The target is a phage ABA sandwich domain-containing protein from Bacillus.

Target sequence: MKSSEVNKLIASTVLGYEVTEHFIVREGRRSGIPTYNNNLAHAWKVVEKMKDDYGFNFELSADSDHYLGYRCRFQLNEVNFSTTDEDPASAICIAALQAIKELRK

Starting nanobody, numbered sequentially along the chain like the target: QVQLVESGGGLVQPGGRLRLSCAASGFTDFISAMQWYRQSPGTERELVAAIGLKFGRTDYGDSVKGRFTISRDNAKTTVYLEMNSLKPEDTATYYCSARYLDQLYWGRGTQVTVSS

The two are predicted to dock like this:
Amino acid sequence: MKSSEVNKLIASTVLGYEVTEHFIVREGRRSGIPTYNNNLAHAWKVVEKMKDDYGFNFELSADSDHYLGYRCRFQLNEVNFSTTDEDPASAICIAALQAIKELRK
Amino acid sequence: QVQLVESGGGLVQPGGRLRLSCAASGFTDFISAMQWYRQSPGTERELVAAIGLKFGRTDYGDSVKGRFTISRDNAKTTVYLEMNSLKPEDTATYYCSARYLDQLYWGRGTQVTVSS
């Protein structure tokens, strides 16, 4: 899955924004879609949303094997998703997408 | 389901070379890393080479460093193992592995035999 598709899905499904192909739309204004999947500062907004609005427990750890990179885990009740990625931003974004998908079933 | 199919194994003389391939199919969108392991009878399965699929960072078992090279083709979700300067002690079943949502999936393996 391309990073641009992940960024759009994060903005719409996790963060709850109205999203077009290239923009977030808020109060009649358009802004670029942040690079959540490639930028840890942007991905941290995903962590905050998951913790503060959805109530997930959050863990992020580094693996000594650098090809594994970082492990991110979101847990709430029976929903428990973790993934590893070389990029901690991607580990956060993918784990959040799967956790929200499972939560909404 | 992630399915992994290895190919390229066979019989080769010492000093020879082989190229193994592993193609992932099924639900591949969130595979984060792929690996090659090997196992000889009576031994534990050991890591040979691994590659992360986002940045392409690699790791190698000590006994194969400098002789083996892992590479990837992300468009096909395929990894390759180039094996050079093969030795009899490289004889093993070689298994492909993929890390999908922090779980490991395994191929059925391909045999590599290095002998005169």
């Amino acid at each position: 899955m391309k990073s641009s598709e992940v960024n759009k899905l994060i903005a719409s499904t996790v963060l709850g924004y109205e999203v077009t192909e290239h923009f977030i739309v808020r109060e009649g204004r358009r802004s670029g879609i942040p690079t959540y999947n490639n930028n840890l500062a942007h991905a941290w907004k995903v962590v905050e949303k998951m913790k503060d609005d959805y109530g997930f427990n959050f863990e992020l750890s580094a693996d000594s094997d650098h090809y594994l990179g970082y492990r991110c885990r979101f847990q709430l009740n029976e929903v428990n998703f973790s993934t590893t990625d070389e990029d901690p931003a991607s580990a956060i974004c993918i784990a959040a997408l799967q956790a929200i998908k499972e939560l909404r079933k | 389901q992630v399915q992994l199919v290895e190919s390229g194994g066979g019989l080769v003389q010492p000093g020879g070379r082989l190229r193994l391939s592993c193609a992932a199919s099924g639900f591949t969108d969130f595979i984060s890393a792929m690996q090659w392991y090997r196992q000889s009878p009576g031994t534990e399965r050991e890591l040979v080479a691994a590659i992360g699929l986002k940045f392409g960072r690699t790791d190698y078992g000590d006994s194969v460093k400098g002789r083996f090279t892992i590479s990837r083709d992300n468009a096909k979700t395929t990894v390759y193992l180039e094996m050079n300067s093969l030795k009899p002690e490289d004889t093993a079943t070689y298994y492909c592995s993929a890390r999908y949502l922090d779980q490991l999936y395994w191929g059925r393996g391909t045999q590599v035999t290095v002998s005169s």

All structures and binding effects described here come from a predictive model, and none is a laboratory measurement.

What does F55Y/R99E/D102L do to the starting nanobody, our first reference? Binder F55 in CDR2 lies against target E86 and D87. In CDR3, R99 meets target L68, and D102 forms a salt bridge with target R71 and a hydrogen bond to S82.

Result: The mutant is strongly disfavored by the calculation, with no reliable placement on the target. Leucine cannot keep the polar bonds of D102, a plausible cause, though no change is isolated.

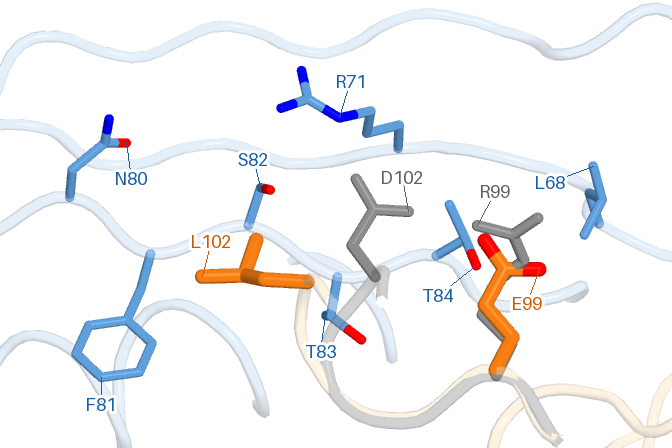
D102L and R99E are overlaid on the earlier pose near target L68, R71 and S82, with old side chains gray, new ones orange and target residues blue. Each close-up shows one of several predicted models, with close polar atoms joined by dashes; the discussion ignores those that don't recur across predictions.

How does S32Y/Q35I/K54R fare? In CDR1, S32 hydrogen-bonds to the target's T84 backbone and Q35 touches target Y67. Binder K54 bonds to target N37, N38 and S90 and pairs with the charge of D87.

Result: It is far inferior by the score, and its binding mode is uncertain. Tyrosine may crowd the serine's site, and arginine, though still positive, may not fit the lysine's network.

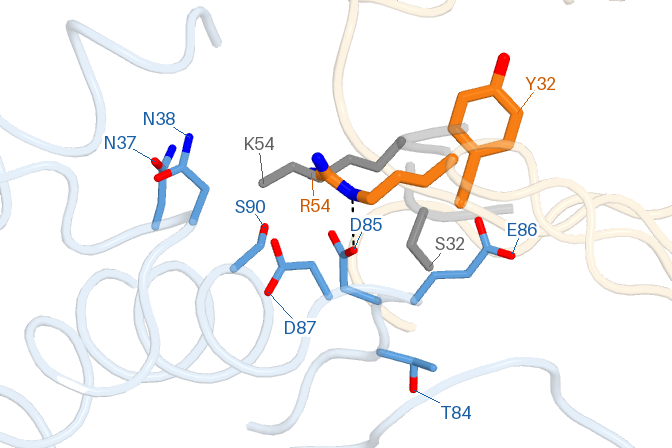
K54R and S32Y are shown with target N37, N38, T84, D87 and S90.

What happens with A33Y, where the CDR1 alanine rests against target Y67?

Result: The change is expected to reduce affinity. The new ring reaches target L68, but binder Q35 and A50 lose Y67, and F30 loses target Q98. The bulk probably displaces the surrounding contacts.

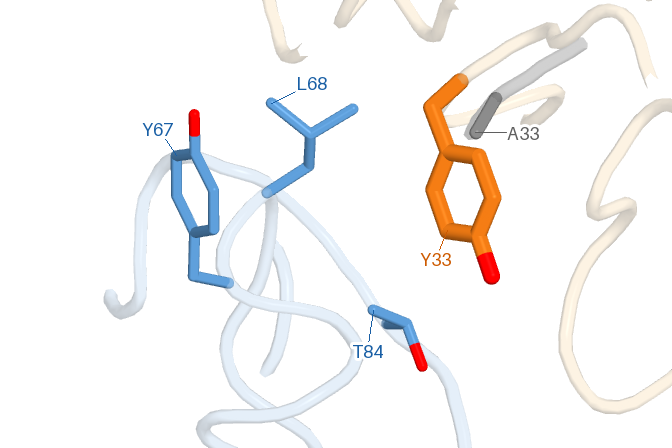
A33Y is shown beside target Y67, L68 and T84.

What about F30L/A50E/G52S? Binder F30 contacts target M1, I94 and Q98, A50 meets target Y67, and G52 grazes Y67 and E86.

Result: This mutant is computed to be highly unfavorable, and the model cannot settle on a complex. Lost aromatic surface, a charge beside Y67 or crowding at position 52 could each contribute.

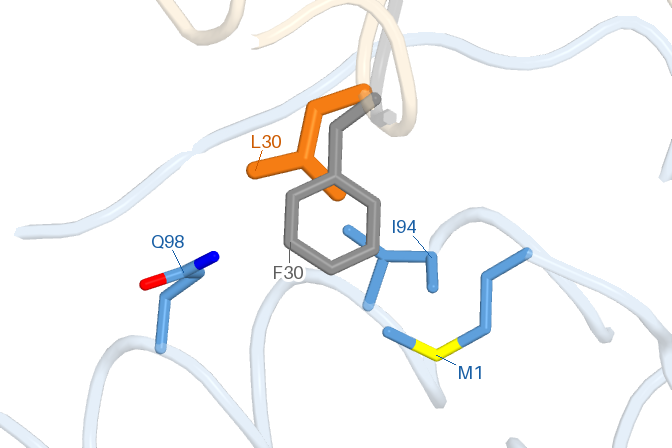
F30L is overlaid on the earlier pose near target M1, I94 and Q98.

How does D29W/L53Y/D59N compare? Binder D29 only brushes target M1, L53 bonds through its backbone to target E86, and D59 touches target Y67 near the like charge of D65.

Result: The calculation disfavors it. W29 spreads over target M1, I94, L97 and Q98, Y53 keeps the backbone bond, and N59 removes the charge repulsion. However, binder F30 loses Q98 and R57 loses target H66, so the gains may come at the expense of existing contacts.

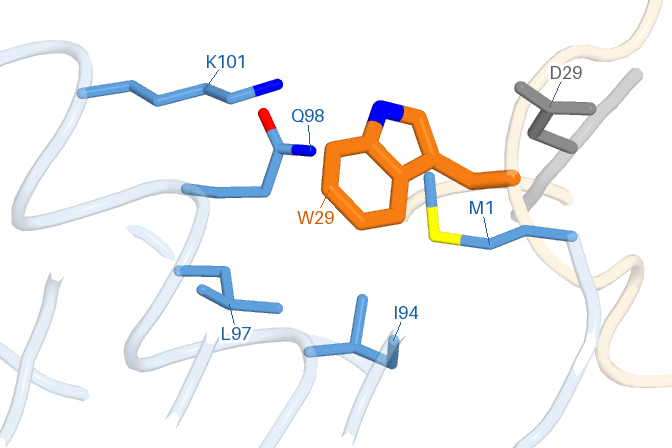
D29W is shown with target M1, I94, L97 and Q98.

What is the effect of Y100R, at a CDR3 position with no lasting target contact?

Result: It is superior by the score and becomes the reference. R100 makes no lasting contact either, and binder F30 loses target Q98, so contacts do not explain the gain. An effect on loop shape or overall charge is possible.

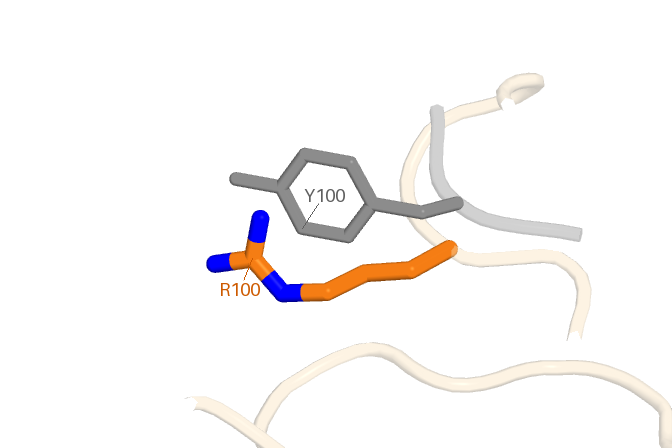
Y100R is shown with no target residue close enough to draw.

What does A33G do, removing the methyl group that touches target Y67?

Result: The change is computed to be unfavorable. G33 loses steady contact, binder Q35 and A50 come away from Y67, and R57 leaves target H66, although S32 gains target D85. In this background, the methyl seems to help seat Y67.

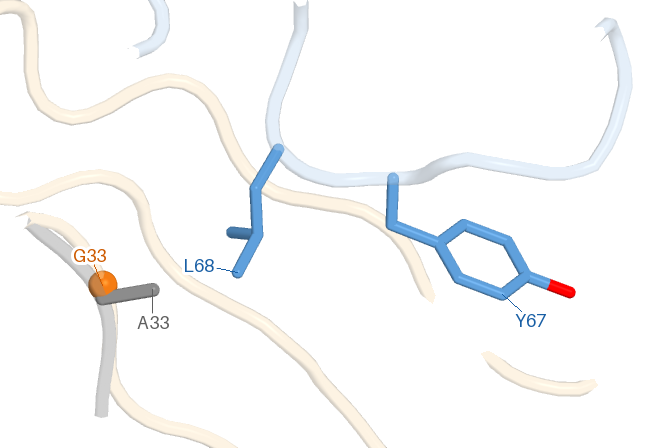
A33G is shown beside target Y67 and L68.

How does F30L/G52T/T58W fare? Binder F30 sits against target M1 and I94, while G52 lightly contacts target Y67 and E86, and T58 skims H66.

Result: The mutant is expected to reduce affinity sharply, and no dependable complex emerges. It again pairs leucine at 30 with a side chain at 52, so either may be responsible, as may the bulky tryptophan.

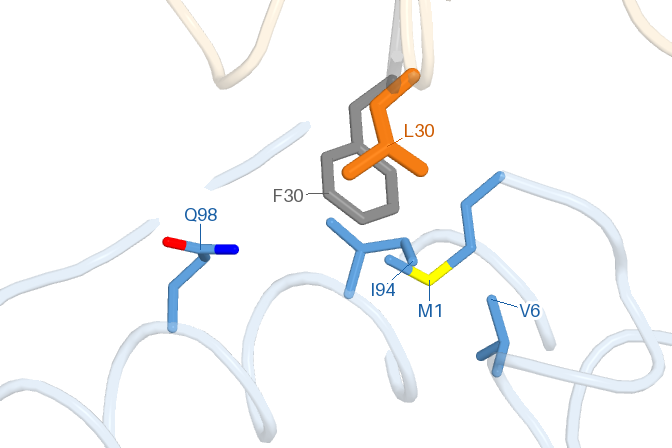
F30L is overlaid on the earlier pose among target M1, V6, I94 and Q98.

What follows from S32G, which removes the hydroxyl bonded to the target's T84 backbone?

Result: The calculation strongly disfavors this single change. G32 hardly reaches target T84 and D85. Binder R99 gains target Y67, but Q35 loses it, R57 loses target H66, and L53 loses its backbone bond to target E86. The serine probably anchors CDR1 and helps align CDR2.

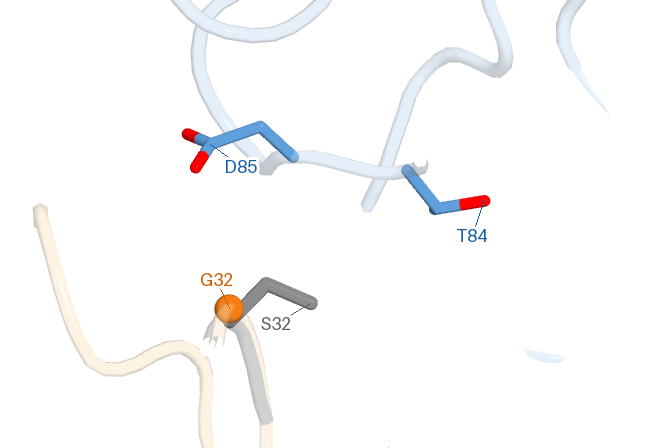
S32G is shown next to target T84 and D85.

What about D29F/R100I? In the reference, binder D29 touches target M1 and hydrogen-bonds to its backbone, while R100 has no regular partner.

Result: This pair is far inferior by the score. F29 only grazes M1, I100 finds no partner, and binder S32 loses its bond to target T84. Giving up those hydrogen bonds and the previously favored arginine may both matter.

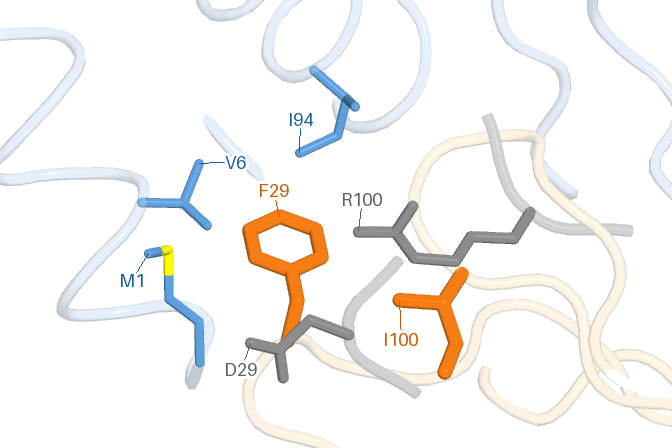
D29F and R100I are shown with target M1, V6 and I94.

How does I51F/G56M/R99Y compare? Binder I51 brushes target Y67, G56 makes a backbone bond to target E86, and R99 touches target L68 near the like charge of R71.

Result: It is computed to be very unfavorable. Neither F51 nor Y99 holds a target contact, and both M56 and binder L53 lack the backbone bond to E86. Replacing glycine may distort the CDR2 turn, although the other changes could share responsibility.

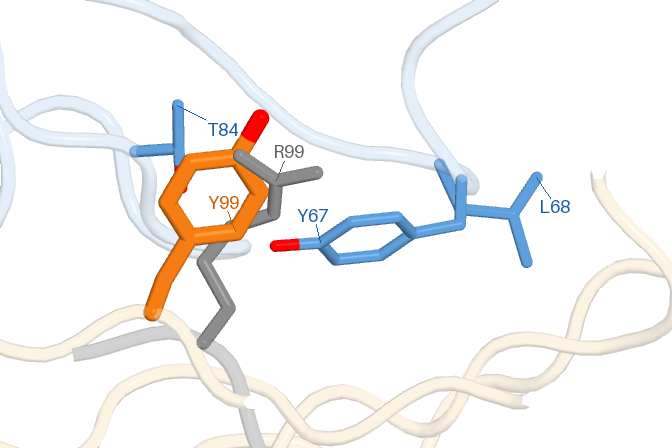
R99Y is shown near target Y67, L68 and T84.

What happens with A50R, where the CDR2 alanine lies against target Y67?

Result: The mutant is inferior by the score. R50 contacts target L68 instead, binder Q35 loses Y67, and R57 loses target H66. Binder D59 is no longer near the like charge of target D65, but the long arginine probably disturbs the fit around Y67.

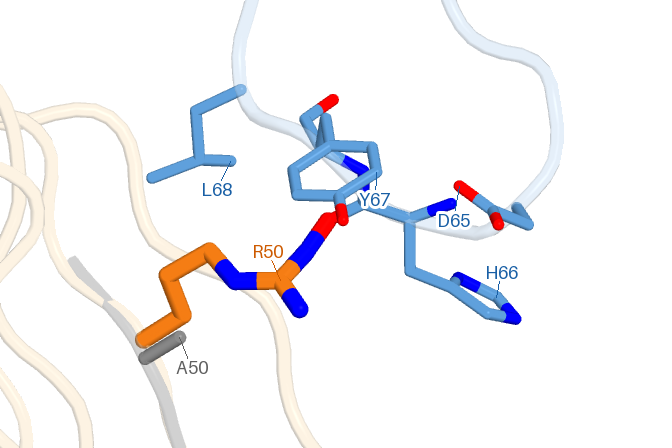
A50R is shown with target D65, H66, Y67 and L68.

What does F30Y/A33G/R57N do? Binder F30 contacts target M1 and I94, A33 meets target Y67, and R57 lies along target H66 and E86, with a backbone bond to the latter.

Result: The combination is expected to enhance affinity and becomes the reference. Y30 keeps the ring's contacts, N57 adds a hydrogen bond to E86, and G33 only skims Y67 and L68. Binder Q35 now hydrogen-bonds to Y67, S32 gains target D85, and R99 eases away from target L68 and R71. Since A33G alone was disfavored, its effect may depend on its companions, or they may outweigh it.

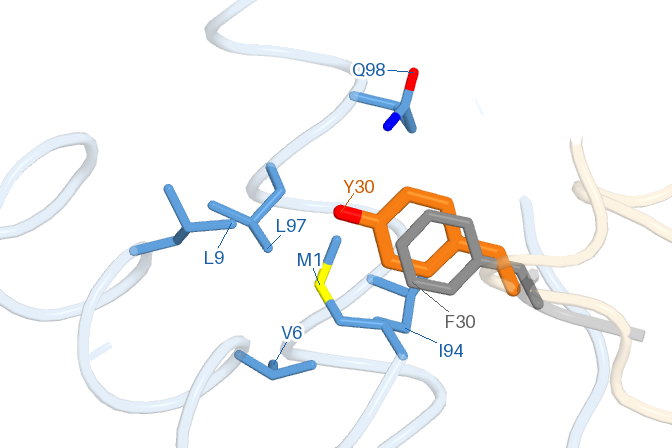
F30Y is shown among target M1, L9, I94, L97 and Q98.

How does S32V/I51V fare? Binder S32 bonds to the target's T84 backbone and touches D85, while I51 has only marginal contact with target Y67.

Result: The calculation heavily disfavors it and leaves its position on the target unresolved. Valine has no hydroxyl for the T84 bond, which fits the S32G outcome, though I51V is not tested separately.

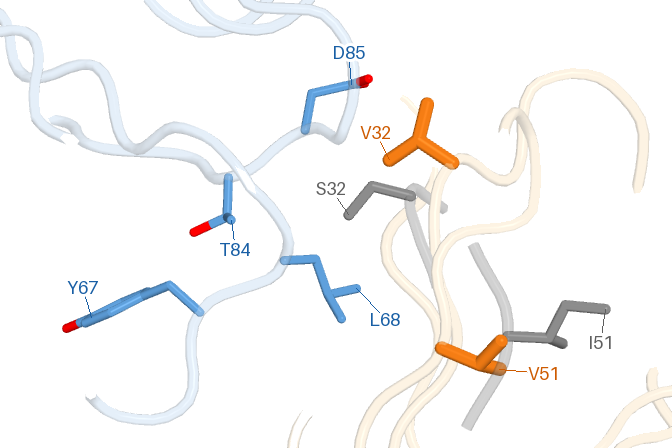
S32V and I51V are shown with target Y67, L68, T84 and D85.

What about G52A/R99L/L101Y? Binder G52 grazes target Y67, L68 and E86, R99 brushes target L68 and T84, and L101 rests against target Q98.

Result: A large reduction in affinity is expected, and the model finds no trustworthy arrangement. Every mutant with a side chain at 52 has behaved this way, suggesting little room there, but each carries other changes too.

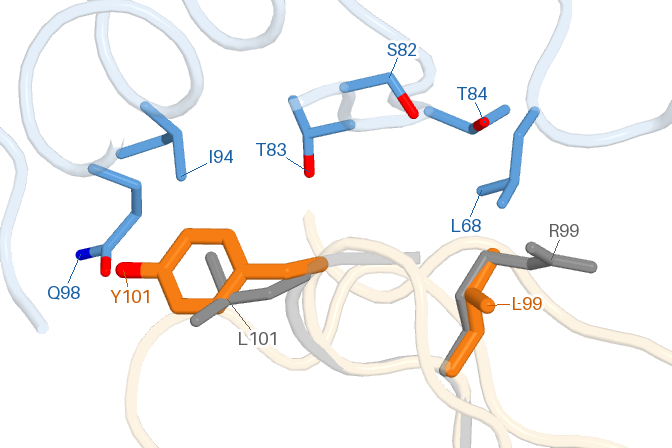
L101Y and R99L are overlaid on the earlier pose near target L68, T84 and Q98.

How does S32T/F55L/N57D compare? Binder S32 engages target T84 and D85, F55 covers target E86 and D87, and N57 hydrogen-bonds to E86.

Result: It is much inferior by the score, with no well-defined complex. Aspartate would put a negative charge beside E86, and leucine offers less surface than the ring. Threonine keeps a hydroxyl, but its extra methyl may not fit.

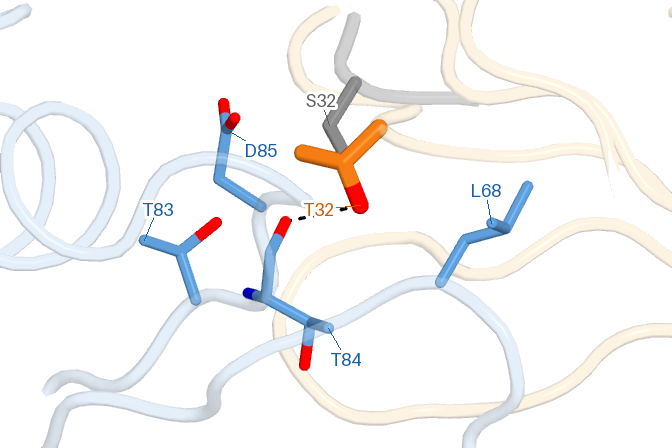
S32T is shown with target L68, T83, T84 and D85.

What is the effect of N57R/R99L? Binder N57 bonds to target E86 through both backbone and side chain, and R99 has slight contact with target L68 and T84.

Result: The calculation favors this mutant, which becomes the reference. The restored R57 keeps the backbone bond and lies against E86, while L99 contacts the target as lightly as before. Positive charge may suit the acidic E86 region, and leucine may suit L68 and avoid repulsion from target R71, but the contacts reveal no clear cause.

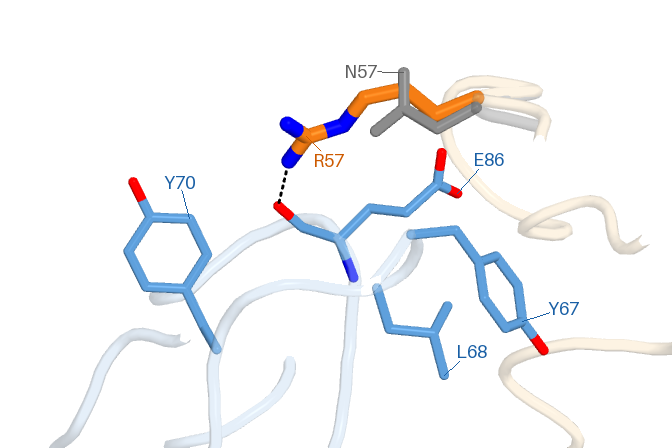
N57R is shown with target Y67, L68, Y70 and E86.

What happens with I31F, at a CDR1 position without a persistent target contact?

Result: The mutant is about equal by the score, and the reference stays. F31 also finds no partner. Binder D29 gains a backbone-to-backbone bond with target M1 and Y30 bonds to target D85, while Q35 loses its packing against target Y67, shifts that may offset one another.

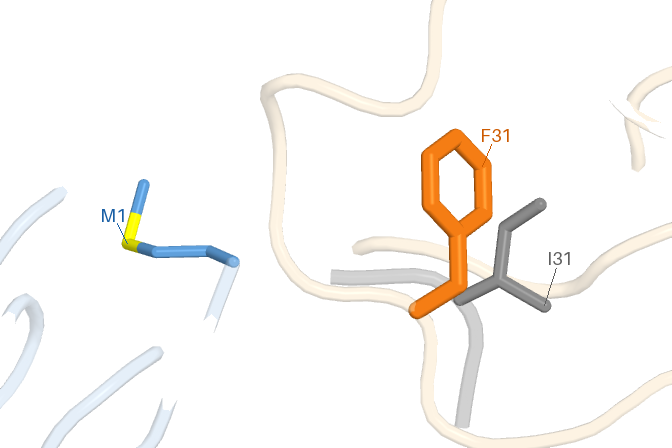
I31F is shown near target M1.

Which design is best overall? It is the N57R/R99L mutant, which differs from the start by F30Y/A33G/R99L/Y100R. It is far superior to the start by the score, and its interface is predicted with confidence.

Final sequence: QVQLVESGGGLVQPGGRLRLSCAASGFTDYISGMQWYRQSPGTERELVAAIGLKFGRTDYGDSVKGRFTISRDNAKTTVYLEMNSLKPEDTATYYCSALRLDQLYWGRGTQVTVSS

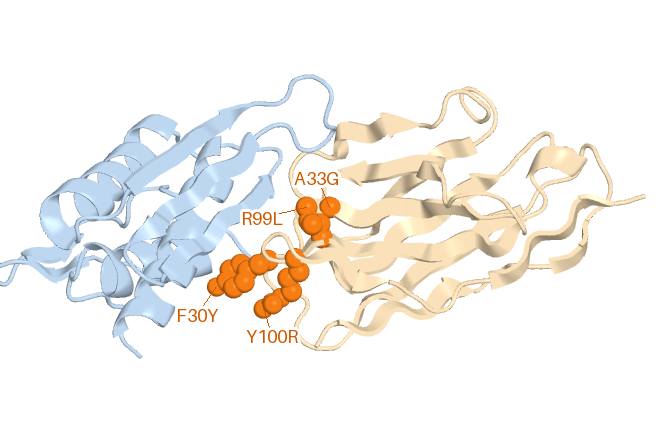
The whole final complex is shown with the target pale blue, the binder pale orange and side chains that differ from the start as orange spheres.

What does this target want from a binder? The predictions favor a CDR2 whose backbone at positions 53 to 57 hydrogen-bonds to target E86. Within it, K54 links target N37, N38, D87 and S90, while F55 and R57 lie against the acidic loop. Binder S32 supplies a small hydroxyl for the target's T84 backbone, the anchor best supported by a single change. Binder D102 supplies an acid for target R71 and bonds to S82 and T84.

Around these, the predictions favor an aromatic ring at binder position 30 against target I94, D29 bonded to target M1, and L101 against target Q98. Target Y67 is best accommodated by binder Q35 with small residues at 33 and 50, although glycine at 33 is favored only alongside other changes. R100 is favored without steady contact, as is L99 when introduced with R57.

The calculations advise against replacing S32 or putting bulk at 33 or 50. With less certainty, because the changes came in groups, they also advise against replacing G52 or G56, placing an acid at 57, or making 102 hydrophobic.